# Shaping a nanobody against a UrcA family protein

The target is a UrcA family protein from Sphingomonas, possibly one domain of it: MLLMLQSAPPAPPPEEEILVLSRKMRLIEVDIKAPRRRGKLVLERCRVTNPTGRPELDAIPCEAARACMLDNPATRKQLSQCVEDKAQVRLDAVVAAWRTAA

The starting nanobody, numbered sequentially along its chain, is: QVQLVESGGGSVQAGGSLRLSCAASGNITDNLLFGWFRQAPGKEREGVAALWVRFDSAYYADSVKGRFTVSLDNAKNTVYLQMNSLKPEDTALYYCAARRAKFPFFPWQKEVYDYWGQGTQVTVSA

Backbone model:
């Protein structure tokens, strides 16, 4: 069973495509369900519904949501702000890595 | 600081159309996400449409897809909700809302919106 491995990283996109993909990321739709159970928010579902086609981008919203849940956000507004902030950091990191590899 | 004023509500027979307006004023930036919400008596306020200003991107709840269209007039700082093929279950008080956003992750969660209008009534008779 292959637990986790990429044989080689995908080629970085050219700069024009980076701009297109960054714009697609700003439009990404995510099905997030975080109901309150026993006084705490619980992340029951997170799924990207209009993926960009780049796995490293498409993973960002839900990885951010899961990371934010580690801080036990008290409100949906706190969760929302955390997810957006962490998603921005992760997007910047992916773009920077693409530009460094180019 | 953003102020929102809705208008255009009224009464219409099923199958009819109405166009709601949301005039926005104050510190208007392109990172605003506008949302249209509605609240029927005895029900929770629910999101029906959203507009991401920066990319002129529209989002719709399943119950209104194909019938409602959201749009923006940048010159007037006004967001519109065109409602066609109206049904009695569309009867509600309709609110315009706005928030500053980095991503459109939470378009339907009323709790994340900071700015709200007063609401405009839409009544659809059978």
């Amino acid at each position: 069973m292959l637990l986790m491995l990429q044989s080689a990283p995908p080629a970085p996109p050219p700069e024009e495509e980076i701009l297109v993909l960054s714009r697609k990321m700003r439009l990404i739709e995510v099905d997030i369900k975080a109901p309150r159970r026993r006084g705490k928010l619980v992340l029951e579902r997170c799924r990207v519904t209009n993926p960009t086609g780049r796995p490293e981008l498409d993973a960002i919203p839900c990885e951010a949501a899961r990371a934010c849940m580690l801080d036990n956000p008290a409100t949906r507004k706190q969760l929302s702000q955390c997810v957006e902030d962490k998603a921005q950091v992760r997007l910047d990191a992916v773009v920077a890595a693409w530009r460094t590899a180019a | 600081q953003v102020q929102l004023v809705e208008s255009g509500g009224g009464s219409v027979q099923a199958g009819g159309s109405l166009r709601l307006s949301c005039a926005a004023s104050g510190n208007i930036t392109d990172n605003l996400l506008f949302g249209w919400f509605r609240q029927a008596p005895g029900k929770e306020r629910e999101g029906v449409a959203a507009l991401w200003v920066r990319f002129d991107s529209a989002y719709y709840a399943d119950s209104v897809k194909g019938r409602f269209t959201v749009s923006l007039d940048n010159a007037k700082n006004t967001v519109y909700l065109q409602m066609n093929s109206l049904k009695p279950e569309d009867t509600a008080l309709y609110y315009c809302a706005a928030r500053r956003a980095k991503f459109p992750f939470f378009p339907w969660q009323k709790e994340v919106y900071d700015y709200w209008g007063q609401g405009t009534q839409v009544t659809v008779s059978a």

All structures and outcomes here are a model's predictions, and none has been measured.

## 1. D114→L

Problem: The template, our running best, is initially the starting design. Its CDR3 residue D114 forms a salt bridge with target K77. If the D114→L variant were made, would it lose grip?

Solution: Yes, its predicted grip loosens sharply, so the template stays. Leucine only grazes K77, and binder Q109 loses its hydrogen bond to target R76. An uncharged side chain cannot replace the salt bridge, which probably explains the loss.

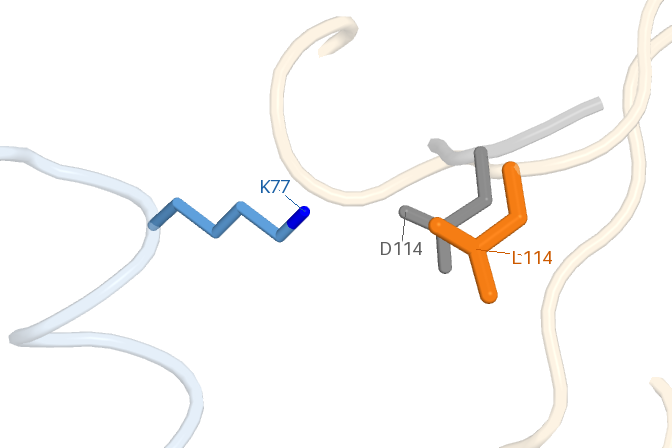
D114→L beside target K77, with the old side chain gray, the new one orange and target residues blue. Here and below, any dashes link polar atoms that lie close in one sampled model; the text goes by what most predictions agree on, which may be fewer bonds.

## 2. F106→V

Problem: F106 in CDR3 rests against target I32, L79, S80 and V83. Could F106→V cost the binder some grip?

Solution: Yes, the modelled grip is far looser, and the mutation is dropped. Valine merely brushes S80, and the binder's CDR2 contacts shift. Although hydrophobic, valine seems too short to reach across this largely nonpolar patch.

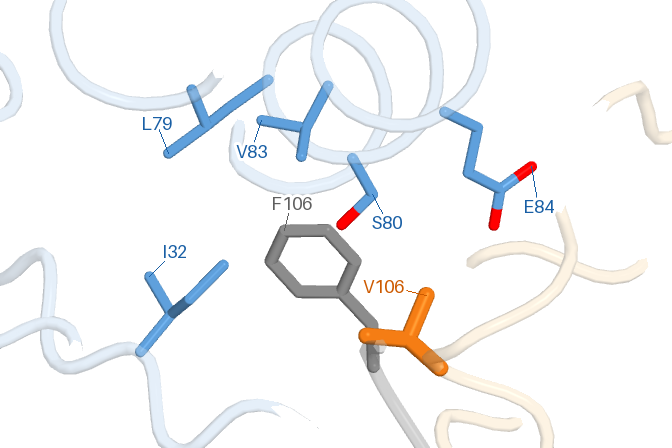
F106→V with target I32, L79, S80, V83 and E84.

## 3. F55→E + F106→Q

Problem: F55 in CDR2 lies against target R23, R26 and L27, while F106 covers the patch around target V83. Does F55→E + F106→Q damage binding?

Solution: It doesn't; predicted binding is about the same, and the template stands. E55 forms salt bridges with both arginines and still touches L27, while Q106 keeps only I32. The new charge pairing may offset the lost packing, but neither mutation is tested alone.

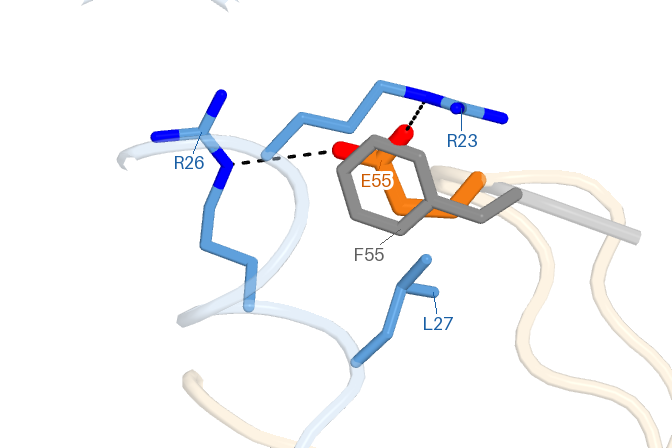
F55→E with target R23, R26 and L27.

## 4. A101→N + F103→W

Problem: In CDR3, A101 grazes target E84, and F103 nestles among target M25, R26, E84, A87, Q88 and L91. Would the A101→N + F103→W variant lose grip?

Solution: Yes, its expected grip is much weaker, so neither mutation is kept. N101 finds no lasting partner. W103 hydrogen-bonds to Q88 and the E84 backbone but leaves A87, and binder K102 loses its backbone hydrogen bond to R26. The larger ring may fit poorly, though N101 could also be responsible.

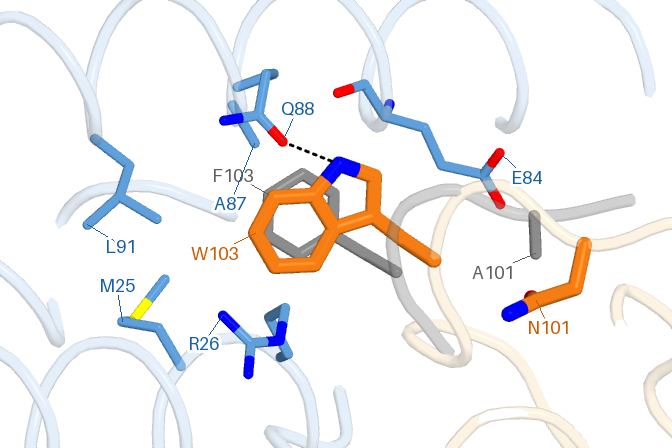
A101→N + F103→W with target M25, R26, E84, A87, Q88 and L91.

## 5. F105→D + E111→L

Problem: In CDR3, F105 contacts target I28, V30, P61, V83, E84 and A87, and E111 forms a salt bridge with target R76. Could F105→D + E111→L cost some grip?

Solution: Yes, the predicted grip loosens greatly, and the template remains. The model cannot place this variant reliably, so its contacts are unknown. Putting a charge in a mostly hydrophobic pocket and removing a salt bridge are both plausible causes.

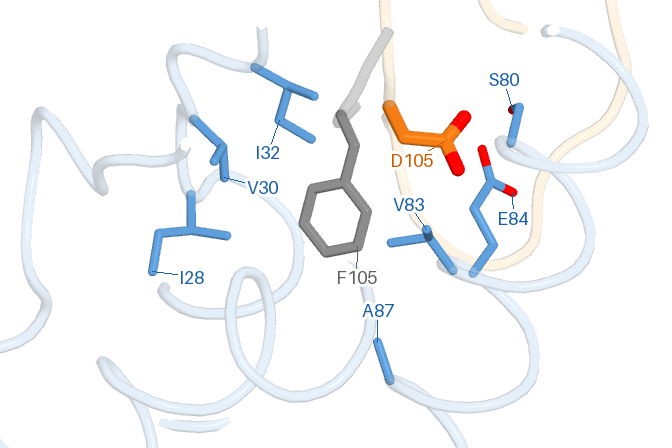
F105→D, laid onto the template's pose, with target I28, V30, I32, S80, V83, E84 and A87.

## 6. F105→L + F106→L

Problem: The binder's F105 and F106 cover adjoining patches that share target V83. Does F105→L + F106→L harm binding?

Solution: It does; computed binding suffers badly, and the pair is discarded. L105 retains target I28, P61 and E84, while L106 touches V30, I32 and S80. Backbone hydrogen bonds to V30 and E84 appear, but neither leucine packs against V83, L79 or A87. Smaller side chains probably leave this surface underfilled.

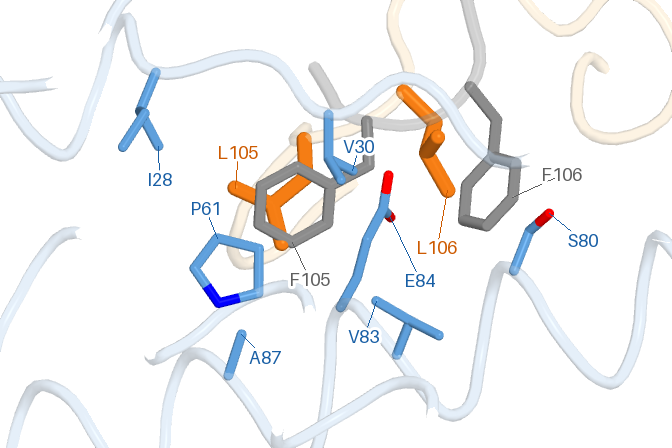
F105→L + F106→L with target I28, V30, P61, S80, V83, E84 and A87.

## 7. R99→K + F103→K

Problem: R99 in CDR3 hydrogen-bonds to target S80 and pairs with E84, while F103 sits between target M25 and L91. If R99→K + F103→K were made, would the binder lose grip?

Solution: Yes, the modelled grip is far weaker, so the template is unchanged. No dependable binding pose emerges. K99 preserves a positive charge, whereas K103 replaces a well-packed ring with one, making it the likelier but unproven cause.

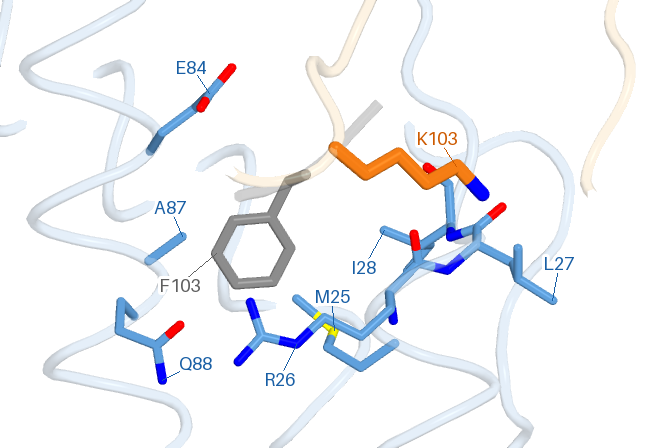
F103→K, laid onto the template's pose, with target M25, R26, L27, I28, E84, A87 and Q88.

## 8. P104→D + F106→Y

Problem: P104 in CDR3 leans on target R26 and L27, and F106 on target I32, L79, S80 and V83. Could P104→D + F106→Y cost some grip?

Solution: Yes, the predicted grip loosens, and both are set aside. D104 trades its packing for a backbone hydrogen bond with R26, and Y106 keeps only S80. Losing proline's rigidity or adding a hydroxyl near nonpolar residues could each contribute.

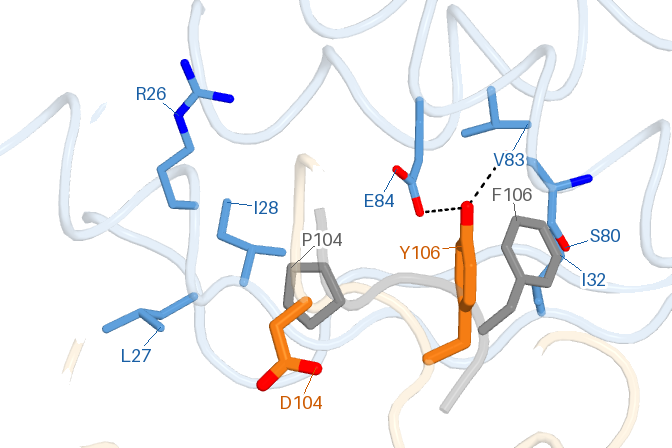
P104→D + F106→Y with target R26, L27, I28, I32, S80, V83 and E84.

## 9. F105→L

Problem: The binder's F105 fills the pocket lined by target I28, V30, P61, V83, E84 and A87. Does F105→L alone damage binding?

Solution: It does; expected binding falls steeply, so F105 stays. Leucine keeps most of those neighbours and adds a backbone hydrogen bond to E84, but it loses A87, and CDR2 contacts rearrange. Hydrophobicity alone appears insufficient: the pocket probably needs the ring's size and flat shape.

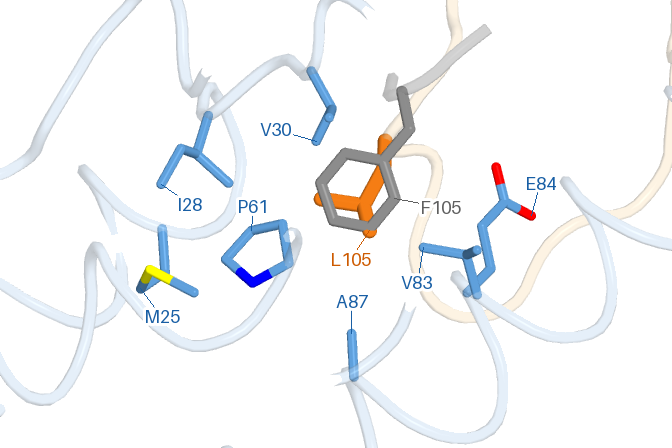
F105→L with target M25, I28, V30, P61, V83, E84 and A87.

## 10. P107→N

Problem: P107 in CDR3 has no persistent contact with the target. Would the P107→N variant lose grip?

Solution: No, its predicted grip tightens, and it becomes the template. N107 makes no lasting contact either. However, binder W52 now meets target R26 and L27, and binder Q109 moves its hydrogen bond from target R76 to the I32 backbone, while a few other contacts lapse. Removing proline's constraint may let the loop settle better, an indirect effect that the contacts cannot establish.

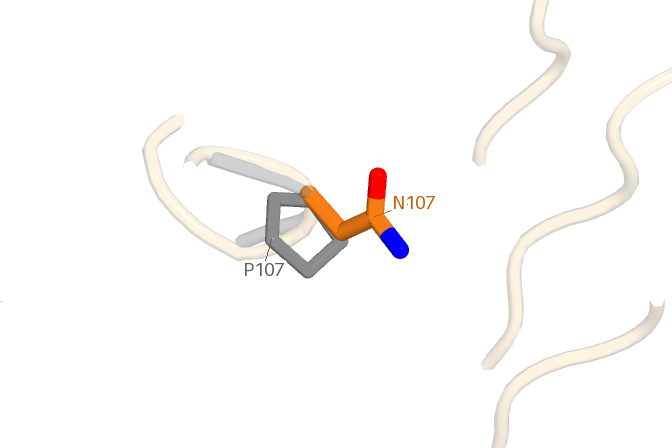
P107→N, with no target residue near enough to draw.

## 11. R99→N + F103→Y

Problem: In this template, R99 pairs with target E84, and F103 touches target R26, E84, A87, Q88 and L91. Could R99→N + F103→Y cost some grip?

Solution: No, the modelled grip stays about as before, and the template is retained. N99 gives up the salt bridge and hydrogen-bonds to target K77, which binder V112 now also engages. Y103 loses L91 but hydrogen-bonds to Q88. Gains and losses seem to balance, perhaps because tyrosine preserves the ring.

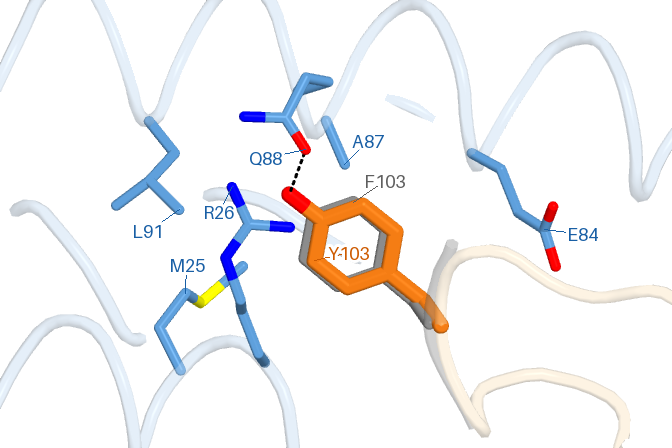
F103→Y with target M25, R26, E84, A87, Q88 and L91.

## 12. W52→Y + S57→G

Problem: In CDR2, W52 presses against target R26 and L27, and S57 against L27. Does W52→Y + S57→G damage binding?

Solution: It doesn't; predicted binding improves, and both mutations join P107→N in the template. Y52 only skims R26 and G57 only skims L27, while binder P104 gains packing against R26. Trimming CDR2 may give CDR3 room to seat, but the credit cannot be divided between the mutations.

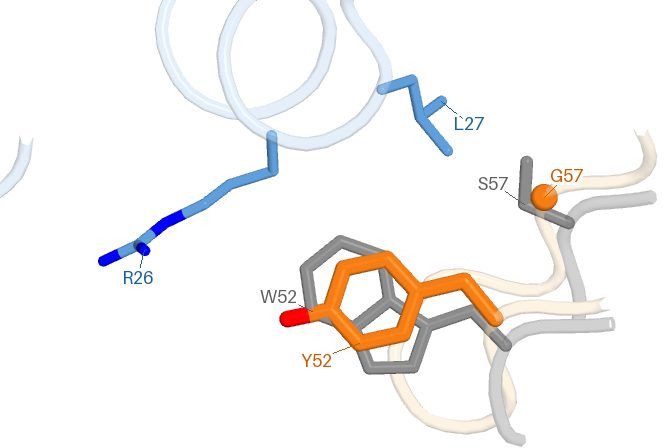
W52→Y + S57→G with target R26 and L27.

## 13. F103→I + D114→I

Problem: F103 now contacts target M25, R26, E84, A87, Q88 and L91, and D114 still pairs with target K77. If F103→I + D114→I were made, would the binder lose grip?

Solution: Yes, its computed grip weakens greatly, so neither is adopted. I103 reaches only R26 and A87, and binder K102 loses its backbone hydrogen bond to R26. I114 hardly meets K77, echoing D114→L. Poorer filling and the missing salt bridge probably both matter.

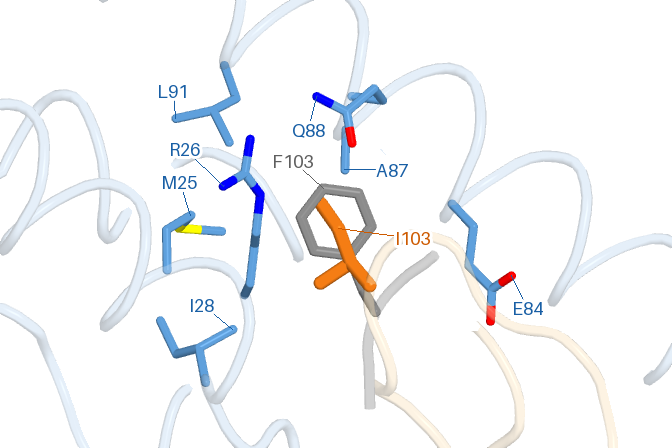
F103→I with target M25, R26, I28, E84, A87, Q88 and L91.

## 14. F103→Y + F106→Y

Problem: The binder's F103 reaches target L91 at one side of the site, and F106 reaches target L79 and V83 at another. Could F103→Y + F106→Y cost some grip?

Solution: Yes, the expected grip is far looser, and the template holds. Y103 again exchanges L91 for a hydrogen bond to Q88, while Y106 loses L79 and V83. Because Y103 was tolerated alongside N99, and Y106 also featured in an earlier setback, suspicion falls on Y106, although no variant isolates it.

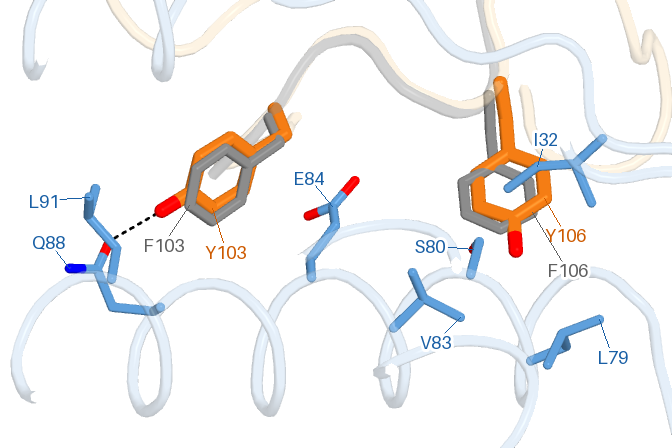
F103→Y + F106→Y with target I32, L79, S80, V83, E84, Q88 and L91.

## 15. F103→M

Problem: The binder's F103 bridges the target helix bearing M25 and R26 and the one bearing E84, A87, Q88 and L91. Does F103→M harm binding?

Solution: It does; predicted binding suffers, so phenylalanine stays. Methionine keeps E84, A87 and Q88 but loses M25, R26 and L91, and binder K102's backbone bond to R26 disappears. A slim, flexible chain apparently spans the gap less well than a ring.

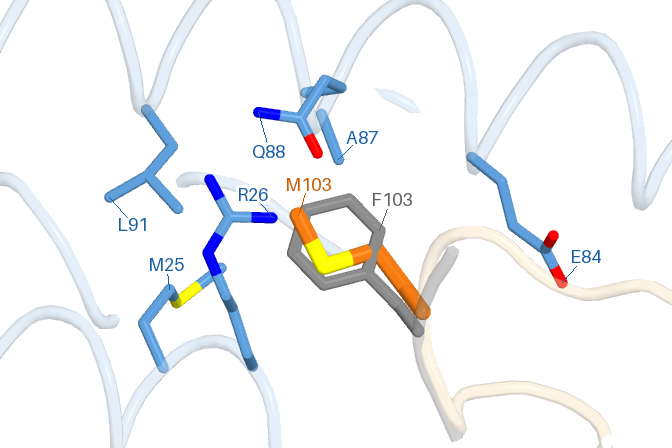
F103→M with target M25, R26, E84, A87, Q88 and L91.

## 16. P104→W

Problem: The binder's P104 sits against target R26 and L27. Would the P104→W variant lose grip?

Solution: Yes, its modelled grip loosens sharply, and it is rejected. W104 touches L27 and E29, hydrogen-bonding to E29 and the R26 backbone. Elsewhere, binder F106 leaves target L79, and binder Y59 and Q109 lose hydrogen bonds to the target backbone. Proline's compact, rigid shape probably helps position the neighbouring rings, which would also fit the P104→D result.

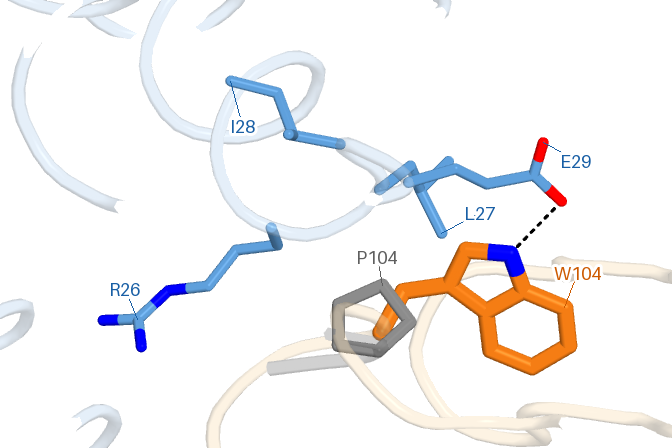
P104→W with target R26, L27, I28 and E29.

## What this target wants

The best design carries W52→Y + S57→G + P107→N and is predicted to bind far better than the start: QVQLVESGGGSVQAGGSLRLSCAASGNITDNLLFGWFRQAPGKEREGVAALYVRFDGAYYADSVKGRFTVSLDNAKNTVYLQMNSLKPEDTALYYCAARRAKFPFFNWQKEVYDYWGQGTQVTVSA

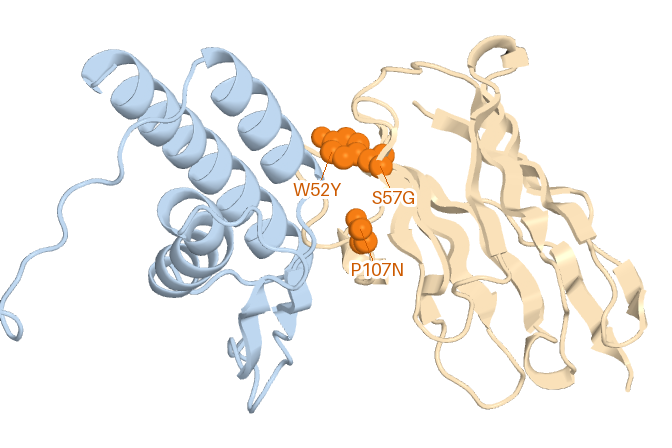
The final complex, with the target pale blue, the binder pale orange and side chains that differ from the start as orange spheres.

The predictions favor a CDR3 core of F103, P104, F105 and F106. Position 103 suits a phenyl-sized ring between the target's helices, and 104 suits proline against target R26 and L27. Position 105 prefers phenylalanine in the pocket around target I28, V30 and V83, as does 106 against target I32, L79 and V83, although glutamine there is tolerated alongside E55.

Around that core, the predictions favor keeping an acid at 114 for target K77. Binder E111, K102 and R99 also pair with target R76, D85 and E84 respectively, though their individual value is untested. The modelled gains come from releasing the proline at 107 and using smaller residues at 52 and 57 together.

The predictions argue against shrinking the core rings to aliphatic chains, putting charges in their place, adding a hydroxyl at 106, or trading the packing of P104 for extra hydrogen bonds.